# Designing a minibinder against a death-on-curing family toxin

The target is a type II toxin-antitoxin system death-on-curing family toxin from Thiotrichales.

Target sequence: MAYVLLSVEQIEYLHEEVLYDGELSGLAGDKSLASVLARVEHRLTYGLINDVYELAATYATVLAVGHVFNDGNKRTAFTTMNVCLVLNGIDPQFDVIEAADILIEIAQGKKNEQDLAVWLRNRTTNN

Starting minibinder: MKKYNAENLTKEEVREVLRELKELSKKLRAEAKDEKSEKIAELILILEAVYGFLKKFGLEEVAEKYAIRVARRYLQ

Modelled complex:
Amino acid sequence: MAYVLLSVEQIEYLHEEVLYDGELSGLAGDKSLASVLARVEHRLTYGLINDVYELAATYATVLAVGHVFNDGNKRTAFTTMNVCLVLNGIDPQFDVIEAADILIEIAQGKKNEQDLAVWLRNRTTNN
Amino acid sequence: MKKYNAENLTKEEVREVLRELKELSKKLRAEAKDEKSEKIAELILILEAVYGFLKKFGLEEVAEKYAIRVARRYLQ
């Protein structure tokens, strides 16, 4: 395995860092961040993640759809995606407005992690 | 506003640019209510969180290279 993965502790740190004043930190209800991250490991095991862009997109998708935090779920998802890319040597240079629109579409079920991976790949390819 | 040479930033200049970005984010969040300004403020917050993450988890060399890239993008 060649990827640098993120832990529960690391994603909890990112969650806290992206909250606005007045927002509620922490896990929503009986949610488990460990269970959401197990879905990433499952996809790795079954060969469903084949490059770093798919890995980063998978983190964003499982966090945005999983709704594990009280507030800041989409921000945490996007931030985790960016950290994943950086940890694996990729400089994410992409338009914030377009990235936010794609994450919204994923949360609505209109797009999936493969759509996001294609978008990331096209925005960060070195020439 | 101070002028920087984006290709030859000192470590102090990088820190100064990052501080200016943080203040810009707070201003856009507090004053502007349109969708674009809120998205820009959110991006800056996310970039700061990535930088803080890299420093906190012992990736200081990666964090400093990341900070330089962020500063350069802001100045362009």

All structures and outcomes here are computed predictions, not laboratory measurements.

## Binder helices 2 and 3

What happens to binding if we go with V50I in helix 2?

Result: The prediction is roughly unchanged. Binder Val50 rests against target Val83, and the larger isoleucine also reaches target Asn82, to no clear benefit. The starting design remains the parent, the best so far, on which each new design is built.

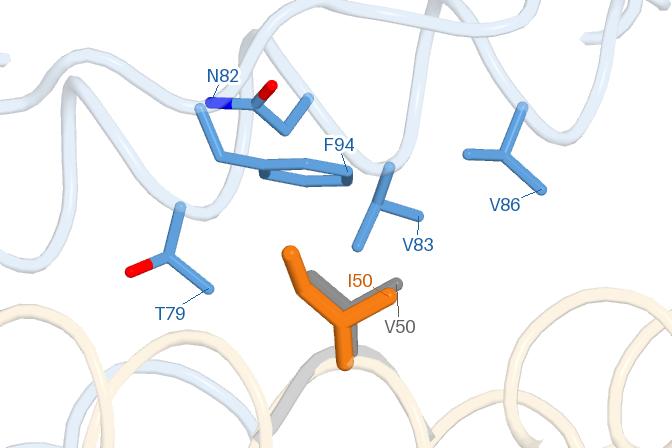
V50I near target Asn82, Val83 and Val86, with the old side chain gray, the new one orange and target residues blue. The close-ups each come from a single predicted structure, whose polar contacts are dashed; a bond that most other predictions lack is treated as absent in the text.

Would Y74F in helix 3 be a step backward?

Result: No, the modelled binding stands still. Neither ring keeps steady contact with the target, which may be why the hydroxyl is not missed. The parent stays.

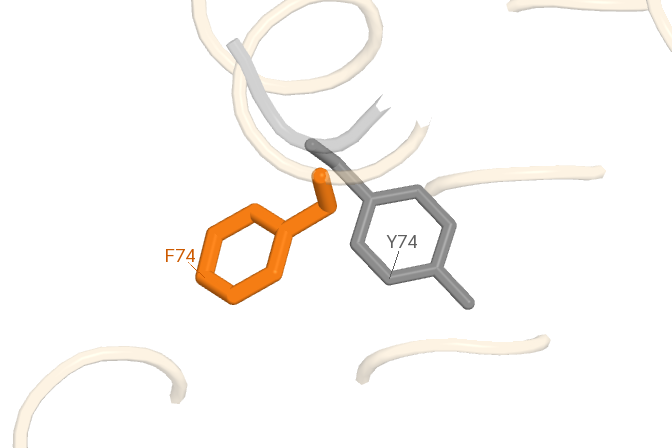
Y74F, with no target residue close enough to draw.

Is binding enhanced by A49L in helix 2?

Result: Yes, predicted binding is enhanced. Binder Ala49 only grazes the target, whereas leucine settles against target Glu17 and Val18, plausibly filling spare room. Elsewhere, binder Glu35 and Lys36 reach target Ile104, and Lys36 forms a salt bridge with target Asp101, although binder Leu45 and Gly52 lose contacts. This design becomes the parent.

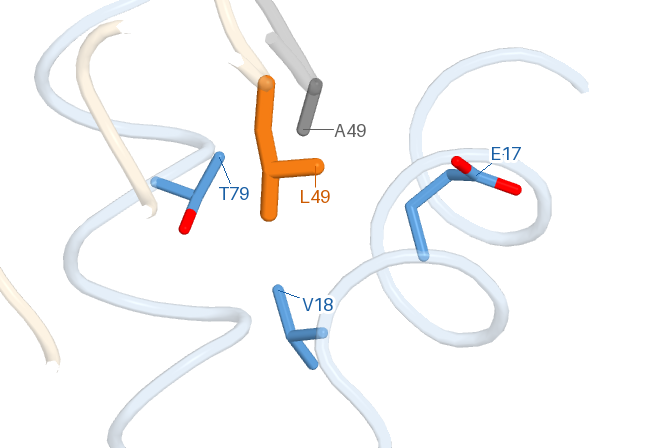
A49L beside target Glu17, Val18 and Thr79.

## Polar contacts and nonpolar patches

What happens if we combine E42Y in helix 2 with R73K in helix 3?

Result: Predicted binding gets much weaker. Binder Glu42 forms a salt bridge with target Arg75, which neutral tyrosine cannot replace. Binder Arg73 hydrogen-bonds to the backbone of target Gln93 and Phe94, while the shorter lysine only brushes Gln93. Either loss could matter, and neither change is kept.

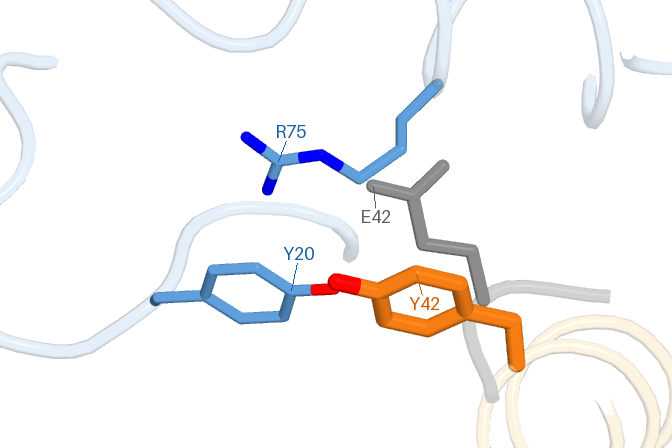
E42Y near target Tyr20 and Arg75.

Would L54V with F57N be a step backward?

Result: Yes, a large one in the prediction. Valine keeps binder Leu54's contact with target Val86 and adds Leu87. Asparagine trades binder Phe57's packing against target Glu9, Gln10 and Tyr13 for a hydrogen bond to Gln10. That may be poor compensation for a broad ring, though the changes are not tested separately.

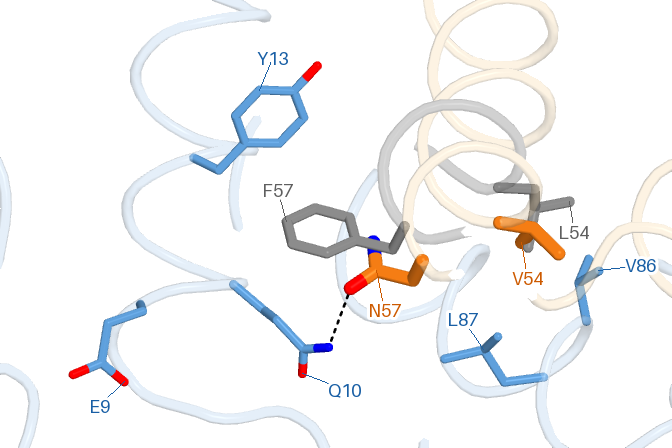
F57N and L54V with target Glu9, Gln10, Tyr13, Val86 and Leu87.

Is binding enhanced by E42H with K56L?

Result: No, it is predicted to be greatly diminished. The changes remove the binder glutamate paired with target Arg75 and the lysine lying against target Tyr13. The variant cannot be placed reliably on the target, so its contacts offer no explanation.

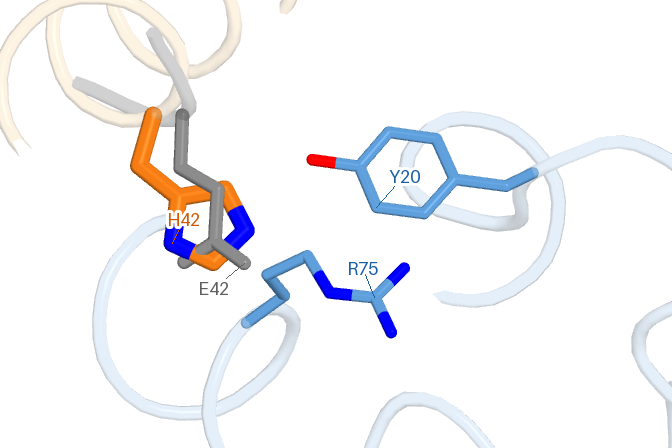
E42H near target Tyr20 and Arg75, with the variant laid onto the parent's pose.

What happens if we go with E35L and R73S?

Result: Computed binding gets much weaker. Leucine does not maintain binder Glu35's contact with target Ile104, and serine appears too short for Arg73's hydrogen bonds to the target backbone. The salt bridge from binder Glu42 to target Arg75 also disappears. This pair alone cannot tell us which change matters more.

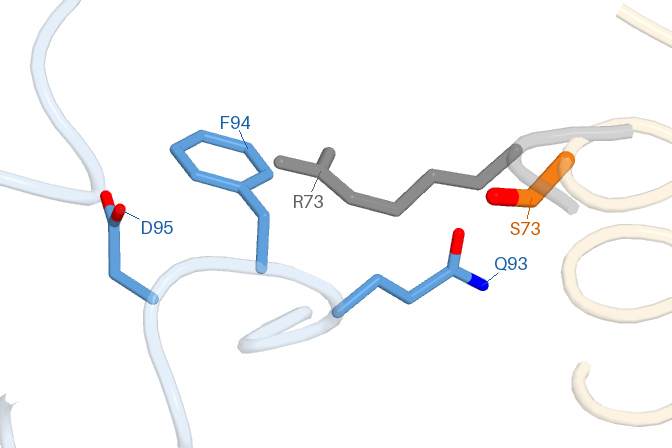
R73S near target Gln93, Phe94 and Asp95.

Would E35R with L43D set the binder back?

Result: Yes, predicted binding worsens. Binder Leu43 nestles among target Phe78, Val96, Ala99, Ala100 and Leu103, but aspartate merely skims Val96. Binder Arg35 finds no steady partner, and the pose shifts. A charge in this nonpolar patch is probably costly, though the arginine may contribute.

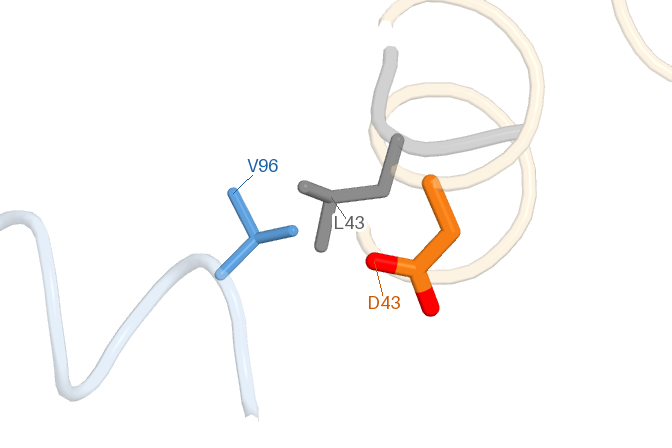
L43D near target Val96, with the old binder laid onto the new pose.

Is binding enhanced by I40Y with F53T?

Result: No, the prediction is sharply diminished. In the parent, binder Ile40 touches target Ile97, and binder Phe53 spreads across target Gln10, Tyr13, Leu14, Val83 and Leu87. Small, polar threonine is unlikely to cover that surface, but the variant has no dependable pose and tyrosine could also interfere.

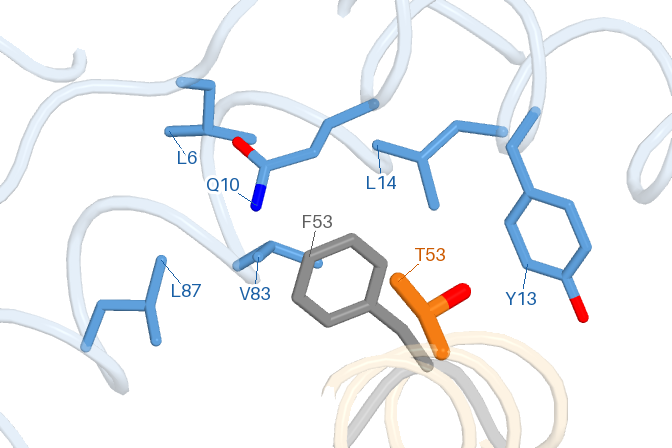
F53T with target Leu6, Gln10, Tyr13, Leu14, Val83 and Leu87.

## Around the target's Gln93 to Ile104 stretch

What happens if we go with L43N alone?

Result: Binding is predicted to weaken. Asparagine touches target Val96 and hydrogen-bonds to its backbone, but gives up the rest of leucine's patch. The salt bridge from binder Lys36 to target Asp101 goes too. Nonpolar coverage seems worth more here than the new bond.

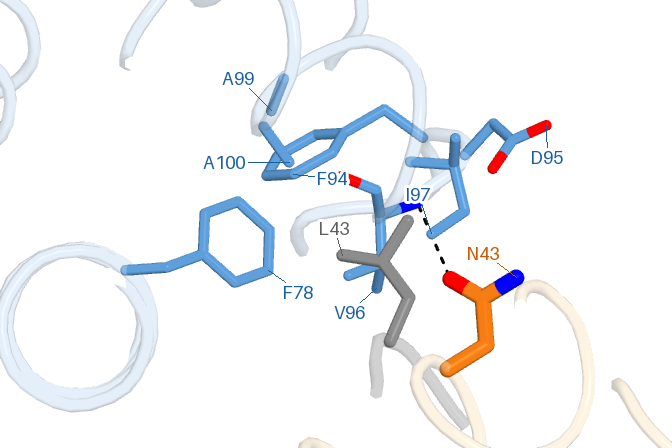
L43N with target Phe78, Val96, Ala99 and Ala100.

Would R73S by itself be a step backward?

Result: Yes, modelled binding worsens greatly. Serine loses steady contact with the target, including arginine's hydrogen bonds to the Gln93 and Phe94 backbone. This change is therefore enough for a large drop without E35L. Arginine's reach and its hydrogen-bonding guanidinium group probably both count.

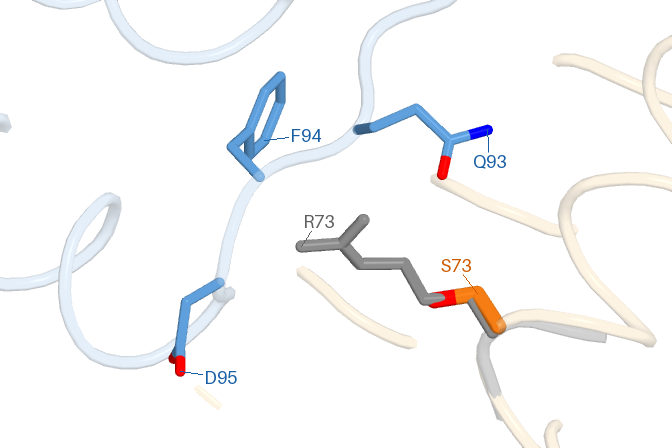
R73S on its own, near target Gln93, Phe94 and Asp95.

Is binding enhanced by K39A in helix 2 with R69L in helix 3?

Result: Yes, the prediction improves. Like the lysine it replaces, binder Ala39 contacts target Ala100 and Ile104, while binder Lys36 moves from Ile104 to Ala100. Binder Leu69 still touches target Asp91 but loses arginine's salt bridge. A small, uncharged residue may suit the nonpolar surface facing position 39, yet neither change can be credited alone. Both join Leu49 in the new parent.

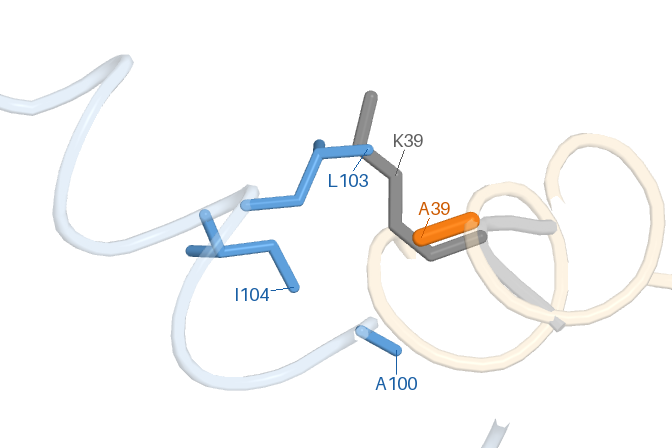
K39A beside target Ala100, Leu103 and Ile104.

## Helix 1 and the target's Tyr20

What happens if we go with R29F?

Result: Very little, according to the prediction. Binder Arg29 leans on target Tyr20 and hydrogen-bonds to it, but sits near the like charge of target Arg75. Phenylalanine keeps the packing and removes both bond and repulsion, while binder Ser25 gains a hydrogen bond to Tyr20. These effects may cancel, and the parent stays.

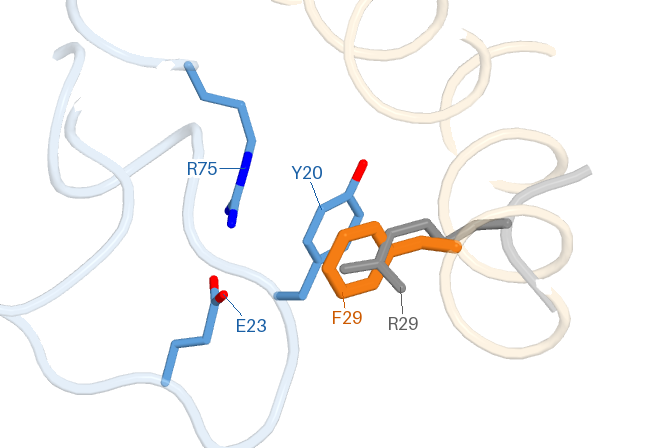
R29F near target Tyr20, Glu23 and Arg75.

## The middle of helix 2

Would L47N with V50I be a step backward?

Result: Yes, predicted binding falls a long way. Binder position 50 switches from target Val83 to Asn82, while position 47 has no steady target contact before or after. Asparagine might disturb the binder's own packing, but the contacts do not establish a cause.

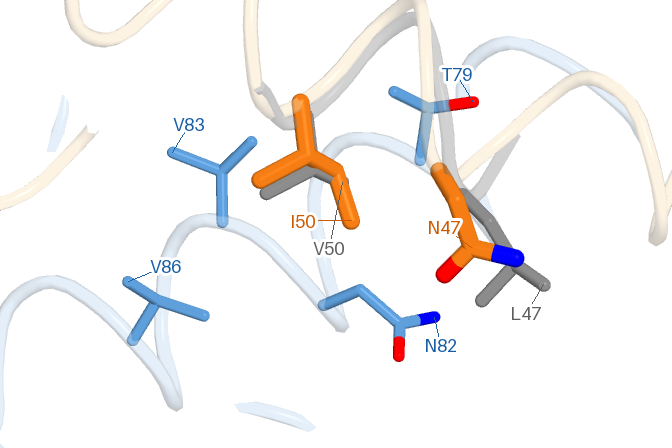
V50I and L47N near target Thr79, Asn82, Val83 and Val86.

Is binding enhanced by L43N on the current parent?

Result: No, it is diminished in the model. Asparagine again bonds to the backbone of target Val96. It retains contact with Val96 and Ala99 but loses Ala100 and Leu103, supporting the inference that this patch prefers leucine.

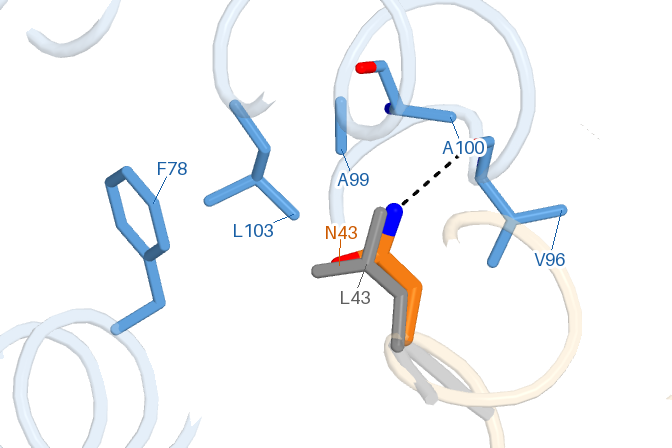
L43N with target Val96, Ala99, Ala100 and Leu103.

What happens if we pair L43N with V62I in helix 3?

Result: Predicted binding gets much weaker. Binder Asn43 holds only target Val96, and position 62 hardly meets target Val86 with either side chain. The drop exceeds that for L43N alone, suggesting an added cost from isoleucine that its target contacts do not explain.

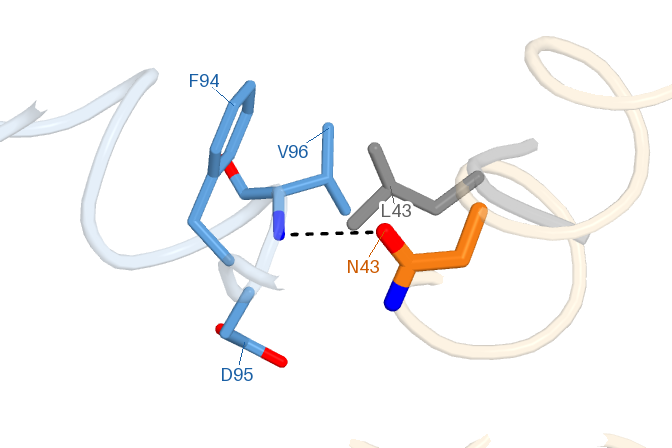
L43N near target Phe94, Asp95 and Val96, with the old binder laid onto the new pose.

Would L43N with L49A be a step backward?

Result: Yes, computed binding worsens. Binder Asn43 leaves leucine's patch to touch target Asp95 and bond to the Val96 backbone. Binder Ala49 keeps target Glu17 but loses Val18. Since L43N alone also lowers the prediction, alanine's share is unclear.

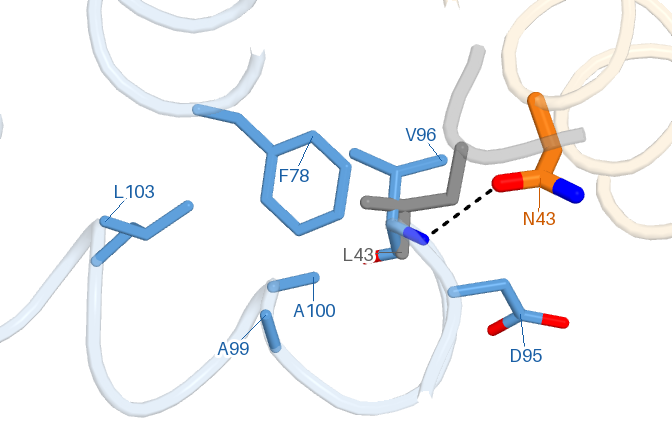
L43N with target Asp95, Val96, Ala99 and Leu103.

Is binding enhanced by V50I alone on the current parent?

Result: No, predicted binding is diminished. Isoleucine touches target Asn82 and Val83, as it does in the starting background, but binder Ile46 now loses Asn82 and binder Lys36 loses target Ala100. The same change made little difference earlier, so room for extra bulk may depend on the rest of the binder.

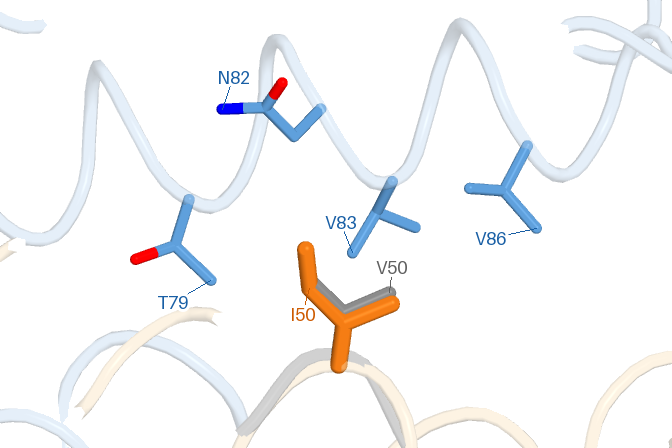
V50I beside target Thr79, Asn82, Val83 and Val86.

What happens if we go with I46L and F57Y?

Result: Binding is expected to weaken. Binder Leu46 keeps target Phe78 and Thr79 but loses Asn82. Binder Tyr57 preserves the packing against target Gln10 and Tyr13 and adds a hydrogen bond to Glu9. Isoleucine's branching may fit better, or the hydroxyl may carry a cost; the pair cannot distinguish these.

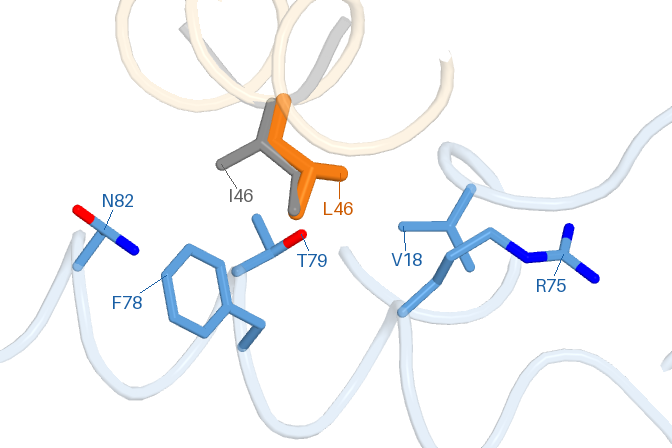
I46L with target Phe78, Thr79 and Asn82.

## What this target wants from a binder

The best design carries A49L, K39A and R69L. Its modelled interface is confident, and its predicted binding is far better than the starting design's.

Final sequence: MKKYNAENLTKEEVREVLRELKELSKKLRAEAKDEKSEAIAELILILELVYGFLKKFGLEEVAEKYAILVARRYLQ

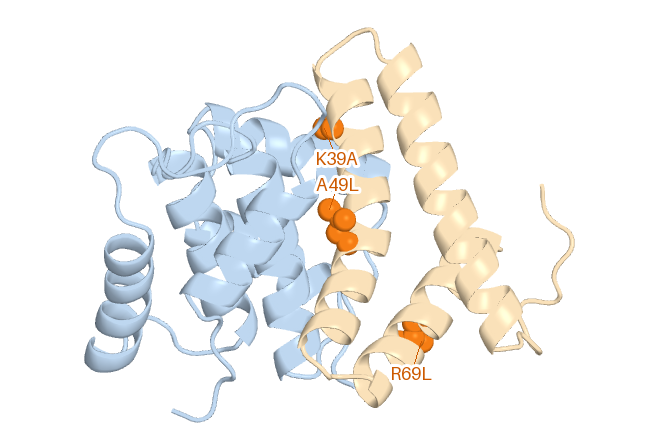
The final complex, with the target pale blue, the binder pale orange and side chains that differ from the start as orange spheres.

The predictions favor a largely nonpolar face on binder helix 2. The clearest preferences are for leucine at 43, against target Val96, Ala99, Ala100 and Leu103, and leucine at 49, against target Glu17 and Val18. Valine is the safer choice at 50. Binder Ile46, Phe53, Leu54 and Phe57 extend this face and look worth keeping, although they were changed only in pairs.

Among polar residues, the predictions favor binder Arg73 reaching the target backbone at Phe94 and, less certainly, binder Glu42 opposite target Arg75. Binder Ala39 and Leu69 are favored as a pair, while positions 29 and 74 tolerate phenylalanine.

The predictions argue against a polar or charged residue at 43, a short side chain at 73 and, more tentatively, losing the rings at 53 and 57. An added hydrogen bond does not appear to repay the loss of broad nonpolar packing on this target.